Q: The target is a bacterial DUF2442 domain-containing protein.

Target sequence: MKPHHHVSDLKFENDFLIVTIDGETKRYALKEISPILLNAPTAARNIFDISPSGYGIHWPVLDEDISIDGLLGIRHAPHRKKESALSNRLAQ

Starting minibinder sequence: SNLDFDKIYEEQLSIAEEIVKENGISEDVIYEIMNELSDAFSPLVETKEDKKEMLKLFRKIEKYLYKLLKEAQ

A: Every structure and every effect on binding here is a computed estimate, not a measurement.

Q: The first step changes binder aspartate 28 to asparagine, glutamate 46 to methionine and glutamate 62 to tyrosine. Asp28 rests on target Met1, Glu46 has no stable contact, and Glu62 hydrogen-bonds to target Ser51 and Ser53 while lying against Pro52 and Tyr55. Is this variant predicted to bind worse?

A: Yes, far worse, with no reliable placement on the target. Losing Glu62's hydrogen bonds is a plausible cause, though the edits cannot be separated.

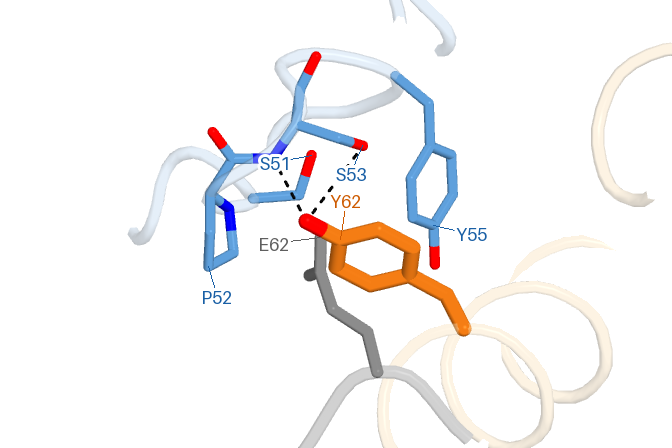
Glutamate 62 to tyrosine near target Ser51, Pro52, Ser53 and Tyr55, with the old side chain gray, the new one orange and target residues blue. Each close-up shows one of several predicted models, with close polar atoms joined by dashes; the discussion ignores those that don't recur across predictions.

Q: Next is binder tyrosine 31 to phenylalanine. Tyr31 lies against target Met1, Lys2, Pro3 and Ser53. Is the prediction stronger binding, weaker binding or no change?

A: Essentially no change, so the starting design remains the current lead. Phenylalanine keeps those contacts, suggesting that the hydroxyl is dispensable. Binder Asp28 leaves target Met1.

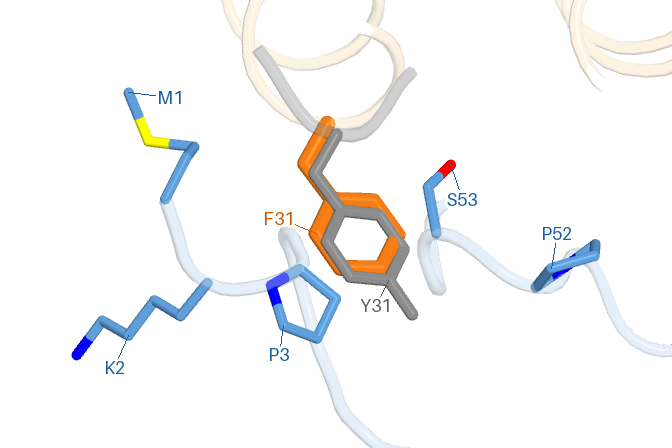
Tyrosine 31 to phenylalanine near target Met1, Lys2, Pro3 and Ser53.

Q: Now take binder glutamate 36 to aspartate, lysine 52 to aspartate and phenylalanine 58 to asparagine. The old residues respectively touch target Leu86, hydrogen-bond to Asp63's backbone and pack against Tyr55. Is predicted affinity enhanced?

A: No, diminished. Asp36 and Asn58 keep their partners, but Asp52 disengages and binder Leu55 loses target Tyr55. An acid near the target's acidic strand, or less hydrophobic cover for Tyr55, could be responsible.

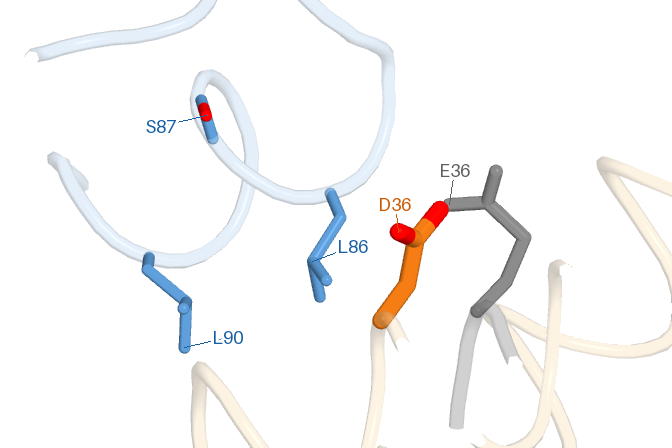
Glutamate 36 to aspartate near target Leu86, Ser87 and Leu90.

Q: What about binder glutamate 36 to tryptophan alone, where Glu36 touches target Leu86? Is binding expected to worsen?

A: Yes, it is. Tryptophan finds no lasting partner, and binder Asn35 loses its hydrogen bond to the backbone of target Lys2. The bulky ring apparently has no pocket to fill.

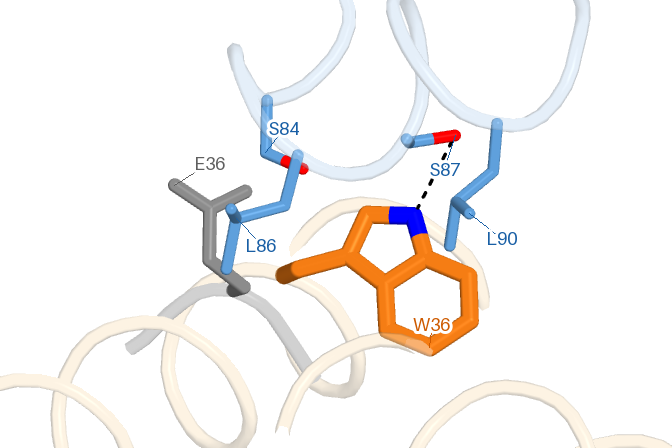
Glutamate 36 to tryptophan near target Ser84, Leu86, Ser87 and Leu90.

Q: Consider binder tyrosine 31 to alanine, at the ring resting on target Met1, Lys2, Pro3 and Ser53. Stronger, weaker or unchanged in the prediction?

A: Weaker. Alanine only grazes those residues, and binder Asn35 again loses target Lys2. Since phenylalanine is tolerated, the ring probably supplies the surface that holds the target's N-terminus.

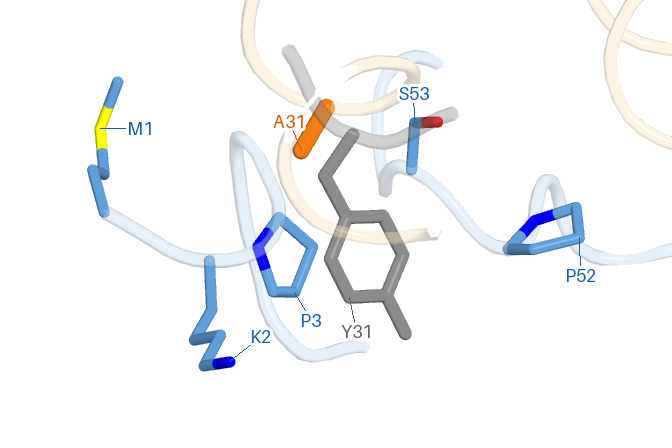
Tyrosine 31 to alanine near target Met1, Lys2, Pro3 and Ser53.

Q: This step combines binder glutamate 32 to leucine, methionine 34 to serine and arginine 59 to leucine. Glu32 touches target Met1, and Met34 touches Ser53 and Tyr55. Arg59 hydrogen-bonds to target Tyr55 and His58 and forms a salt bridge with Asp65. Does computed affinity improve?

A: No, it falls sharply. Leu32 skims target Met1, Ser34 keeps Tyr55 and adds a backbone hydrogen bond to it, and Leu59 only brushes Ser51, His58 and Asp65. Elsewhere, binder Pro43 leaves target His76. Leucine cannot replace arginine's charge or side-chain hydrogen bonds, a likely cost, though no edit is isolated.

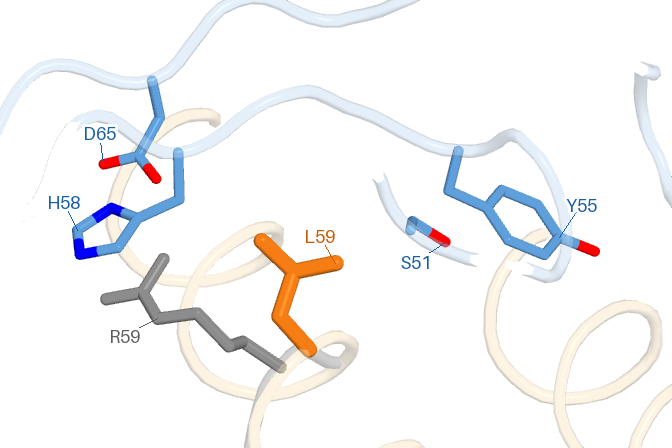
Arginine 59 to leucine near target Ser51, Tyr55, His58 and Asp65.

Q: Then come binder glutamate 36 to aspartate, leucine 37 to isoleucine and glutamate 62 to arginine. Glu36 touches target Leu86, Leu37 grazes Leu90, and Glu62 bonds to Ser51 and Ser53. Should we expect worse binding?

A: Yes, much worse, with no dependable bound structure. Both variants replacing Glu62 end this way, suggesting that the serine loop needs its hydrogen-bond acceptors, although both carry other edits.

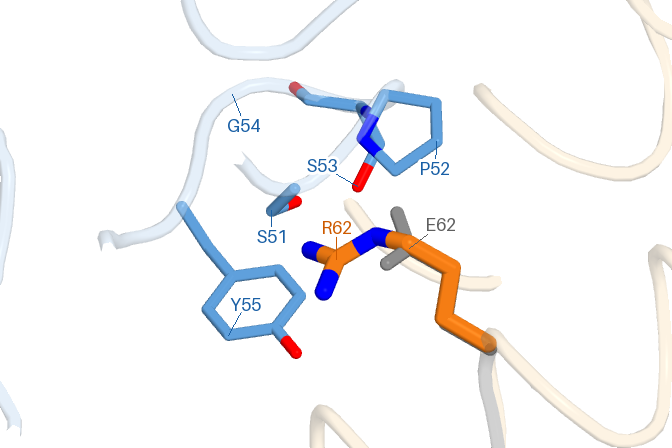
Glutamate 62 to arginine, overlaid on the earlier design's pose, near target Ser51, Pro52, Ser53 and Tyr55.

Q: Binder Lys51 has no stable target contact. Where do the predictions place lysine 51 to glutamate: stronger, weaker or unchanged?

A: Stronger, and this becomes the current lead. Glu51 just reaches target Ser67, while binder Lys52 loses its bond to target Asp63's backbone. These contacts do not explain the gain.

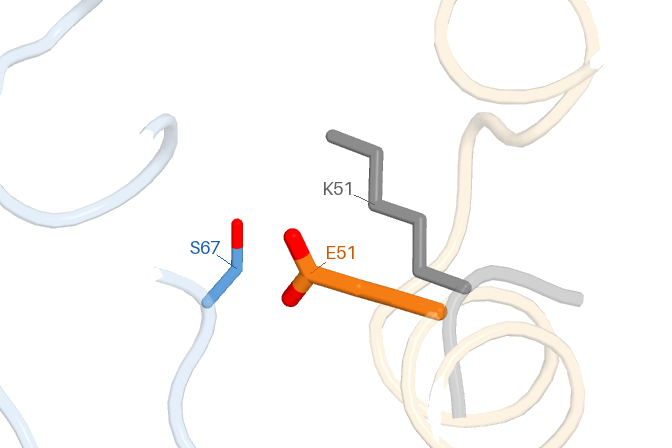
Lysine 51 to glutamate near target Ser67.

Q: On that lead, take binder glutamate 18 to histidine, serine 38 to threonine and glutamate 51 to serine. Glu18 has no regular partner, Ser38 now only brushes target His4, Asp69 and His76, and Glu51 grazes Ser67. Is modelled affinity enhanced?

A: No, diminished. The binder shifts, with His18 against target Leu90, Thr38 against His4 and Ser51 out of contact. Binder Lys52 regains target Asp63's backbone. Giving up the helpful Glu51 may outweigh the new packing.

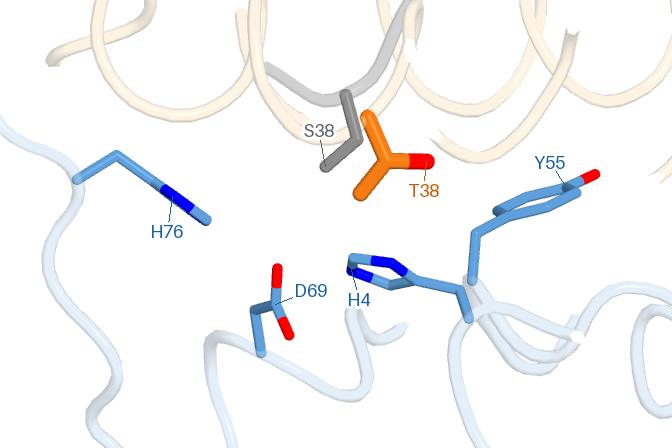
Serine 38 to threonine near target His4, Tyr55, Asp69 and His76.

Q: Next are binder tyrosine 31 to phenylalanine, serine 38 to threonine and serine 42 to leucine. Tyr31 lies on the target's N-terminus and Ser53, Ser38 brushes His4, Asp69 and His76, and Ser42 touches His76. Is binding predicted to be worse?

A: No, better, and all three edits join Glu51 in the current lead. Phe31 keeps the ring's contacts, Thr38 packs against target His4, and Leu42 skims Ser67 and Asp69. Binder Lys48 gains a hydrogen bond to target Ile33's backbone and Glu51 one to Ser67, while Glu62 loses its bond to Ser51. The added nonpolar bulk may seat the binder better, but Phe31 is neutral alone and Thr38 also appears in a weaker variant, so no single edit earns the credit.

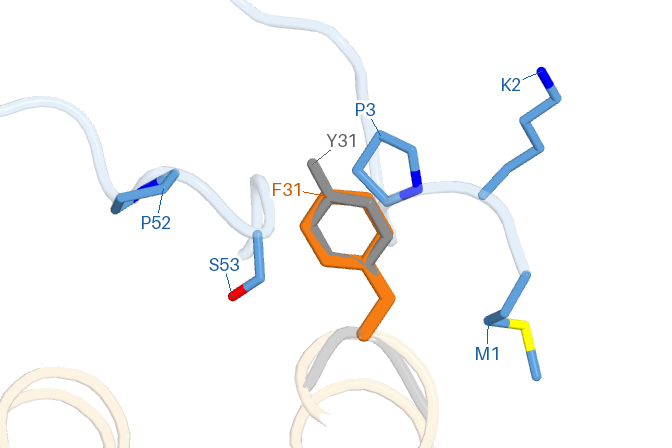
Tyrosine 31 to phenylalanine, with the old binder overlaid on the new pose, near target Met1, Lys2, Pro3 and Ser53.

Q: How do binder tyrosine 9 to phenylalanine, valine 45 to threonine and leucine 57 to serine compute: stronger, weaker or unchanged? None of the old residues holds a target contact.

A: About unchanged, so the lead stays. Only Thr45 reaches the target, faintly, at His76. As the binder shifts, its Lys56 pairs with target Asp65 and its Glu62 loses some contact with Ser51 and Tyr55. The edited positions seem peripheral.

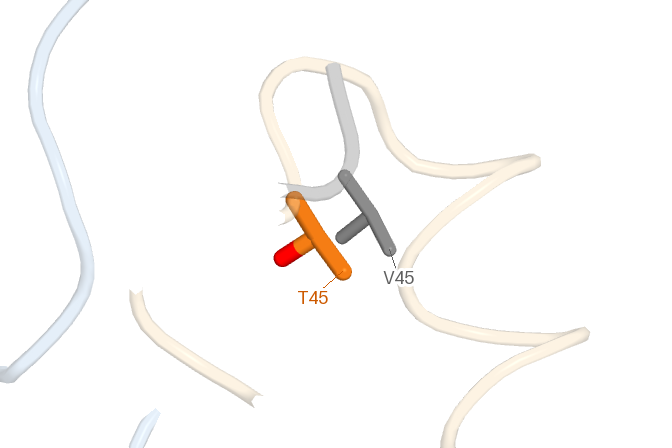
Valine 45 to threonine, with no target residue close enough to draw.

Q: Now take binder lysine 7 to glutamate, alanine 40 to serine and leucine 42 to glycine. Only Leu42 touches the target, lightly, at Ser67 and Asp69. Does predicted affinity rise?

A: No, it drops steeply. Glu7 stays out of contact, Ser40 meets target Ala85, and Gly42 grazes His76. The binder shifts, gaining contacts around target Ser84 to Ser87 but losing the hydrogen bonds from its Lys48 and Glu51, and from Glu62 to target Tyr55. Glycine may loosen the second helix, though its effect is not isolated.

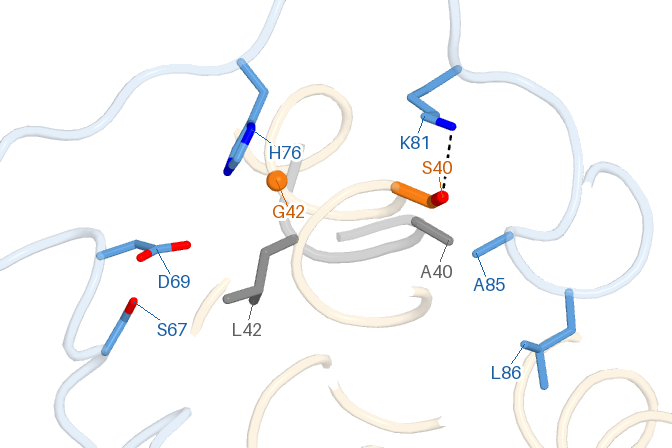
Alanine 40 to serine and leucine 42 to glycine near target Ser67, Asp69, His76, Ala85 and Leu86.

Q: What about binder alanine 40 to lysine, valine 45 to threonine and leucine 57 to serine, all at positions without stable contacts? Is binding expected to be worse?

A: No, about equal, and the lead stands. Lys40 brushes target Leu86, while Thr45 and Ser57 stay clear. In a shifted pose, binder Asn2 and Asp4 make backbone hydrogen bonds with target Gln92 and Leu90, but binder Lys48 loses target Ile33. The gains and losses may cancel.

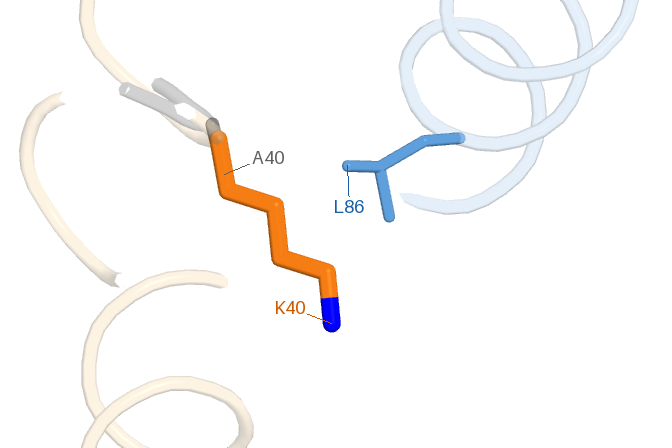
Alanine 40 to lysine near target Leu86.

Q: Take binder valine 45 to threonine alone, at a loop position with no regular partner. Is the prediction stronger, weaker or unchanged?

A: Roughly unchanged, and the edit is not kept. Thr45 grazes target Arg75, and a shift takes binder Pro43 off target His76 and trims binder Glu62's contacts. This similar-sized replacement seems tolerated wherever it appears.

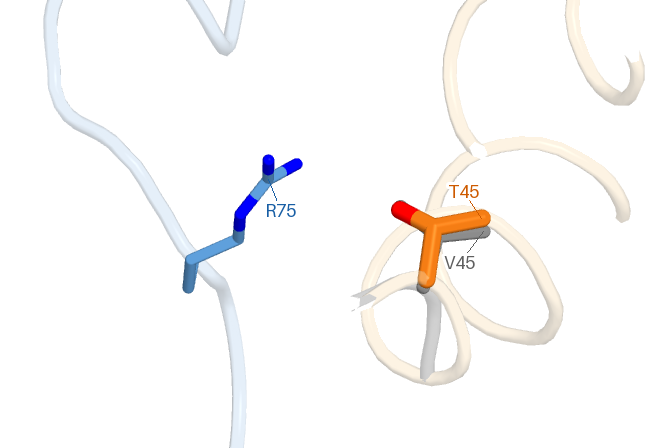
Valine 45 to threonine near target Arg75.

Q: Binder Leu55 nestles against target Tyr55, Asp65, Ile66 and Ser67. Does leucine 55 to phenylalanine enhance computed affinity?

A: No, it is greatly diminished. Phenylalanine loses target Ile66 and the binder shifts, breaking its contacts from Thr38 to target His4, Lys48 to Ile33 and Glu51 to Ser67. New packing on target Leu86 and Tyr55 does not compensate. The ring is probably too large for this site.

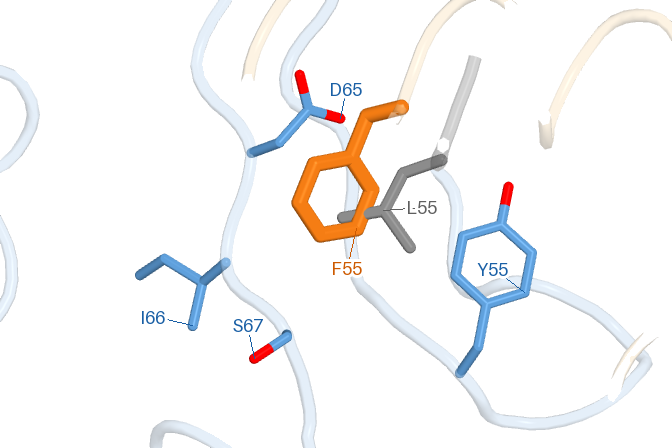
Leucine 55 to phenylalanine near target Tyr55, Asp65, Ile66 and Ser67.

Q: In the current lead, binder Lys52 forms a salt bridge with target Glu64. Is lysine 52 to tyrosine predicted to bind worse?

A: Yes, worse. Tyrosine packs against and hydrogen-bonds to target Asp63, but the Glu64 bridge goes. The binder shifts, also losing its Lys56 bridge to target Asp63 and its hydrogen bonds from Lys48 to Ile33 and Glu62 to Tyr55. Together with the aspartate variant, this suggests that the acidic strand prefers a positive charge here.

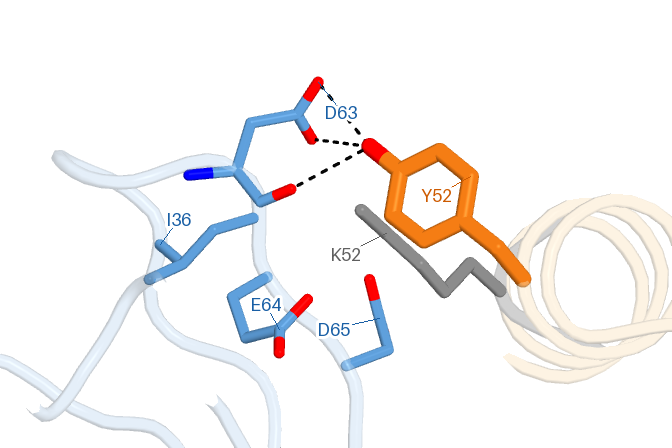
Lysine 52 to tyrosine near target Ile36, Asp63, Glu64 and Asp65.

Q: Which design is best overall?

A: The one carrying tyrosine 31 to phenylalanine, serine 38 to threonine, serine 42 to leucine and lysine 51 to glutamate. It is predicted to bind far better than the start, with a confidently modelled interface.

Final sequence: SNLDFDKIYEEQLSIAEEIVKENGISEDVIFEIMNELTDAFLPLVETKEDEKEMLKLFRKIEKYLYKLLKEAQ

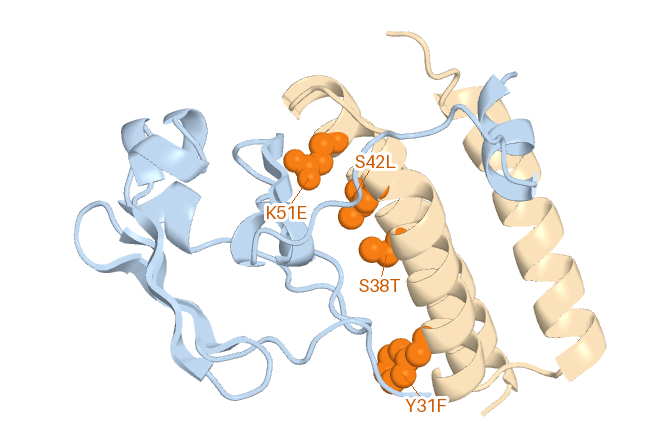
The final complex, with the target pale blue, the binder pale orange and side chains that differ from the start as orange spheres.

Q: What does this target want from a binder?

A: The predictions favor an interface carried by the binder's second and third helices. On the second, they favor an aromatic ring at 31 against the target's N-terminus, with Asn35 bonding to the backbone of target Lys2 and His4. Thr38 and Leu42 are supported only as part of a combination.

On the third, they favor leucine at 55 against target Tyr55 and Ile66, and glutamate at 51 facing Ser67. Binder Lys52, Lys56 and Arg59 supply positive charge for target Glu64, Asp63 and Asp65, and binder Glu62 supplies hydrogen-bond acceptors for target Ser53 and Tyr55. Binder Met34 and Phe58 also cover target Tyr55. The evidence for positions 34, 58, 59 and 62 comes from combined edits, and Lys56 is never varied.

The predictions disfavor alanine at binder position 31, tryptophan at 36, phenylalanine at 55 and loss of the positive charge at 52. Less certainly, they argue against glycine at 42 and against replacing Arg59 or Glu62.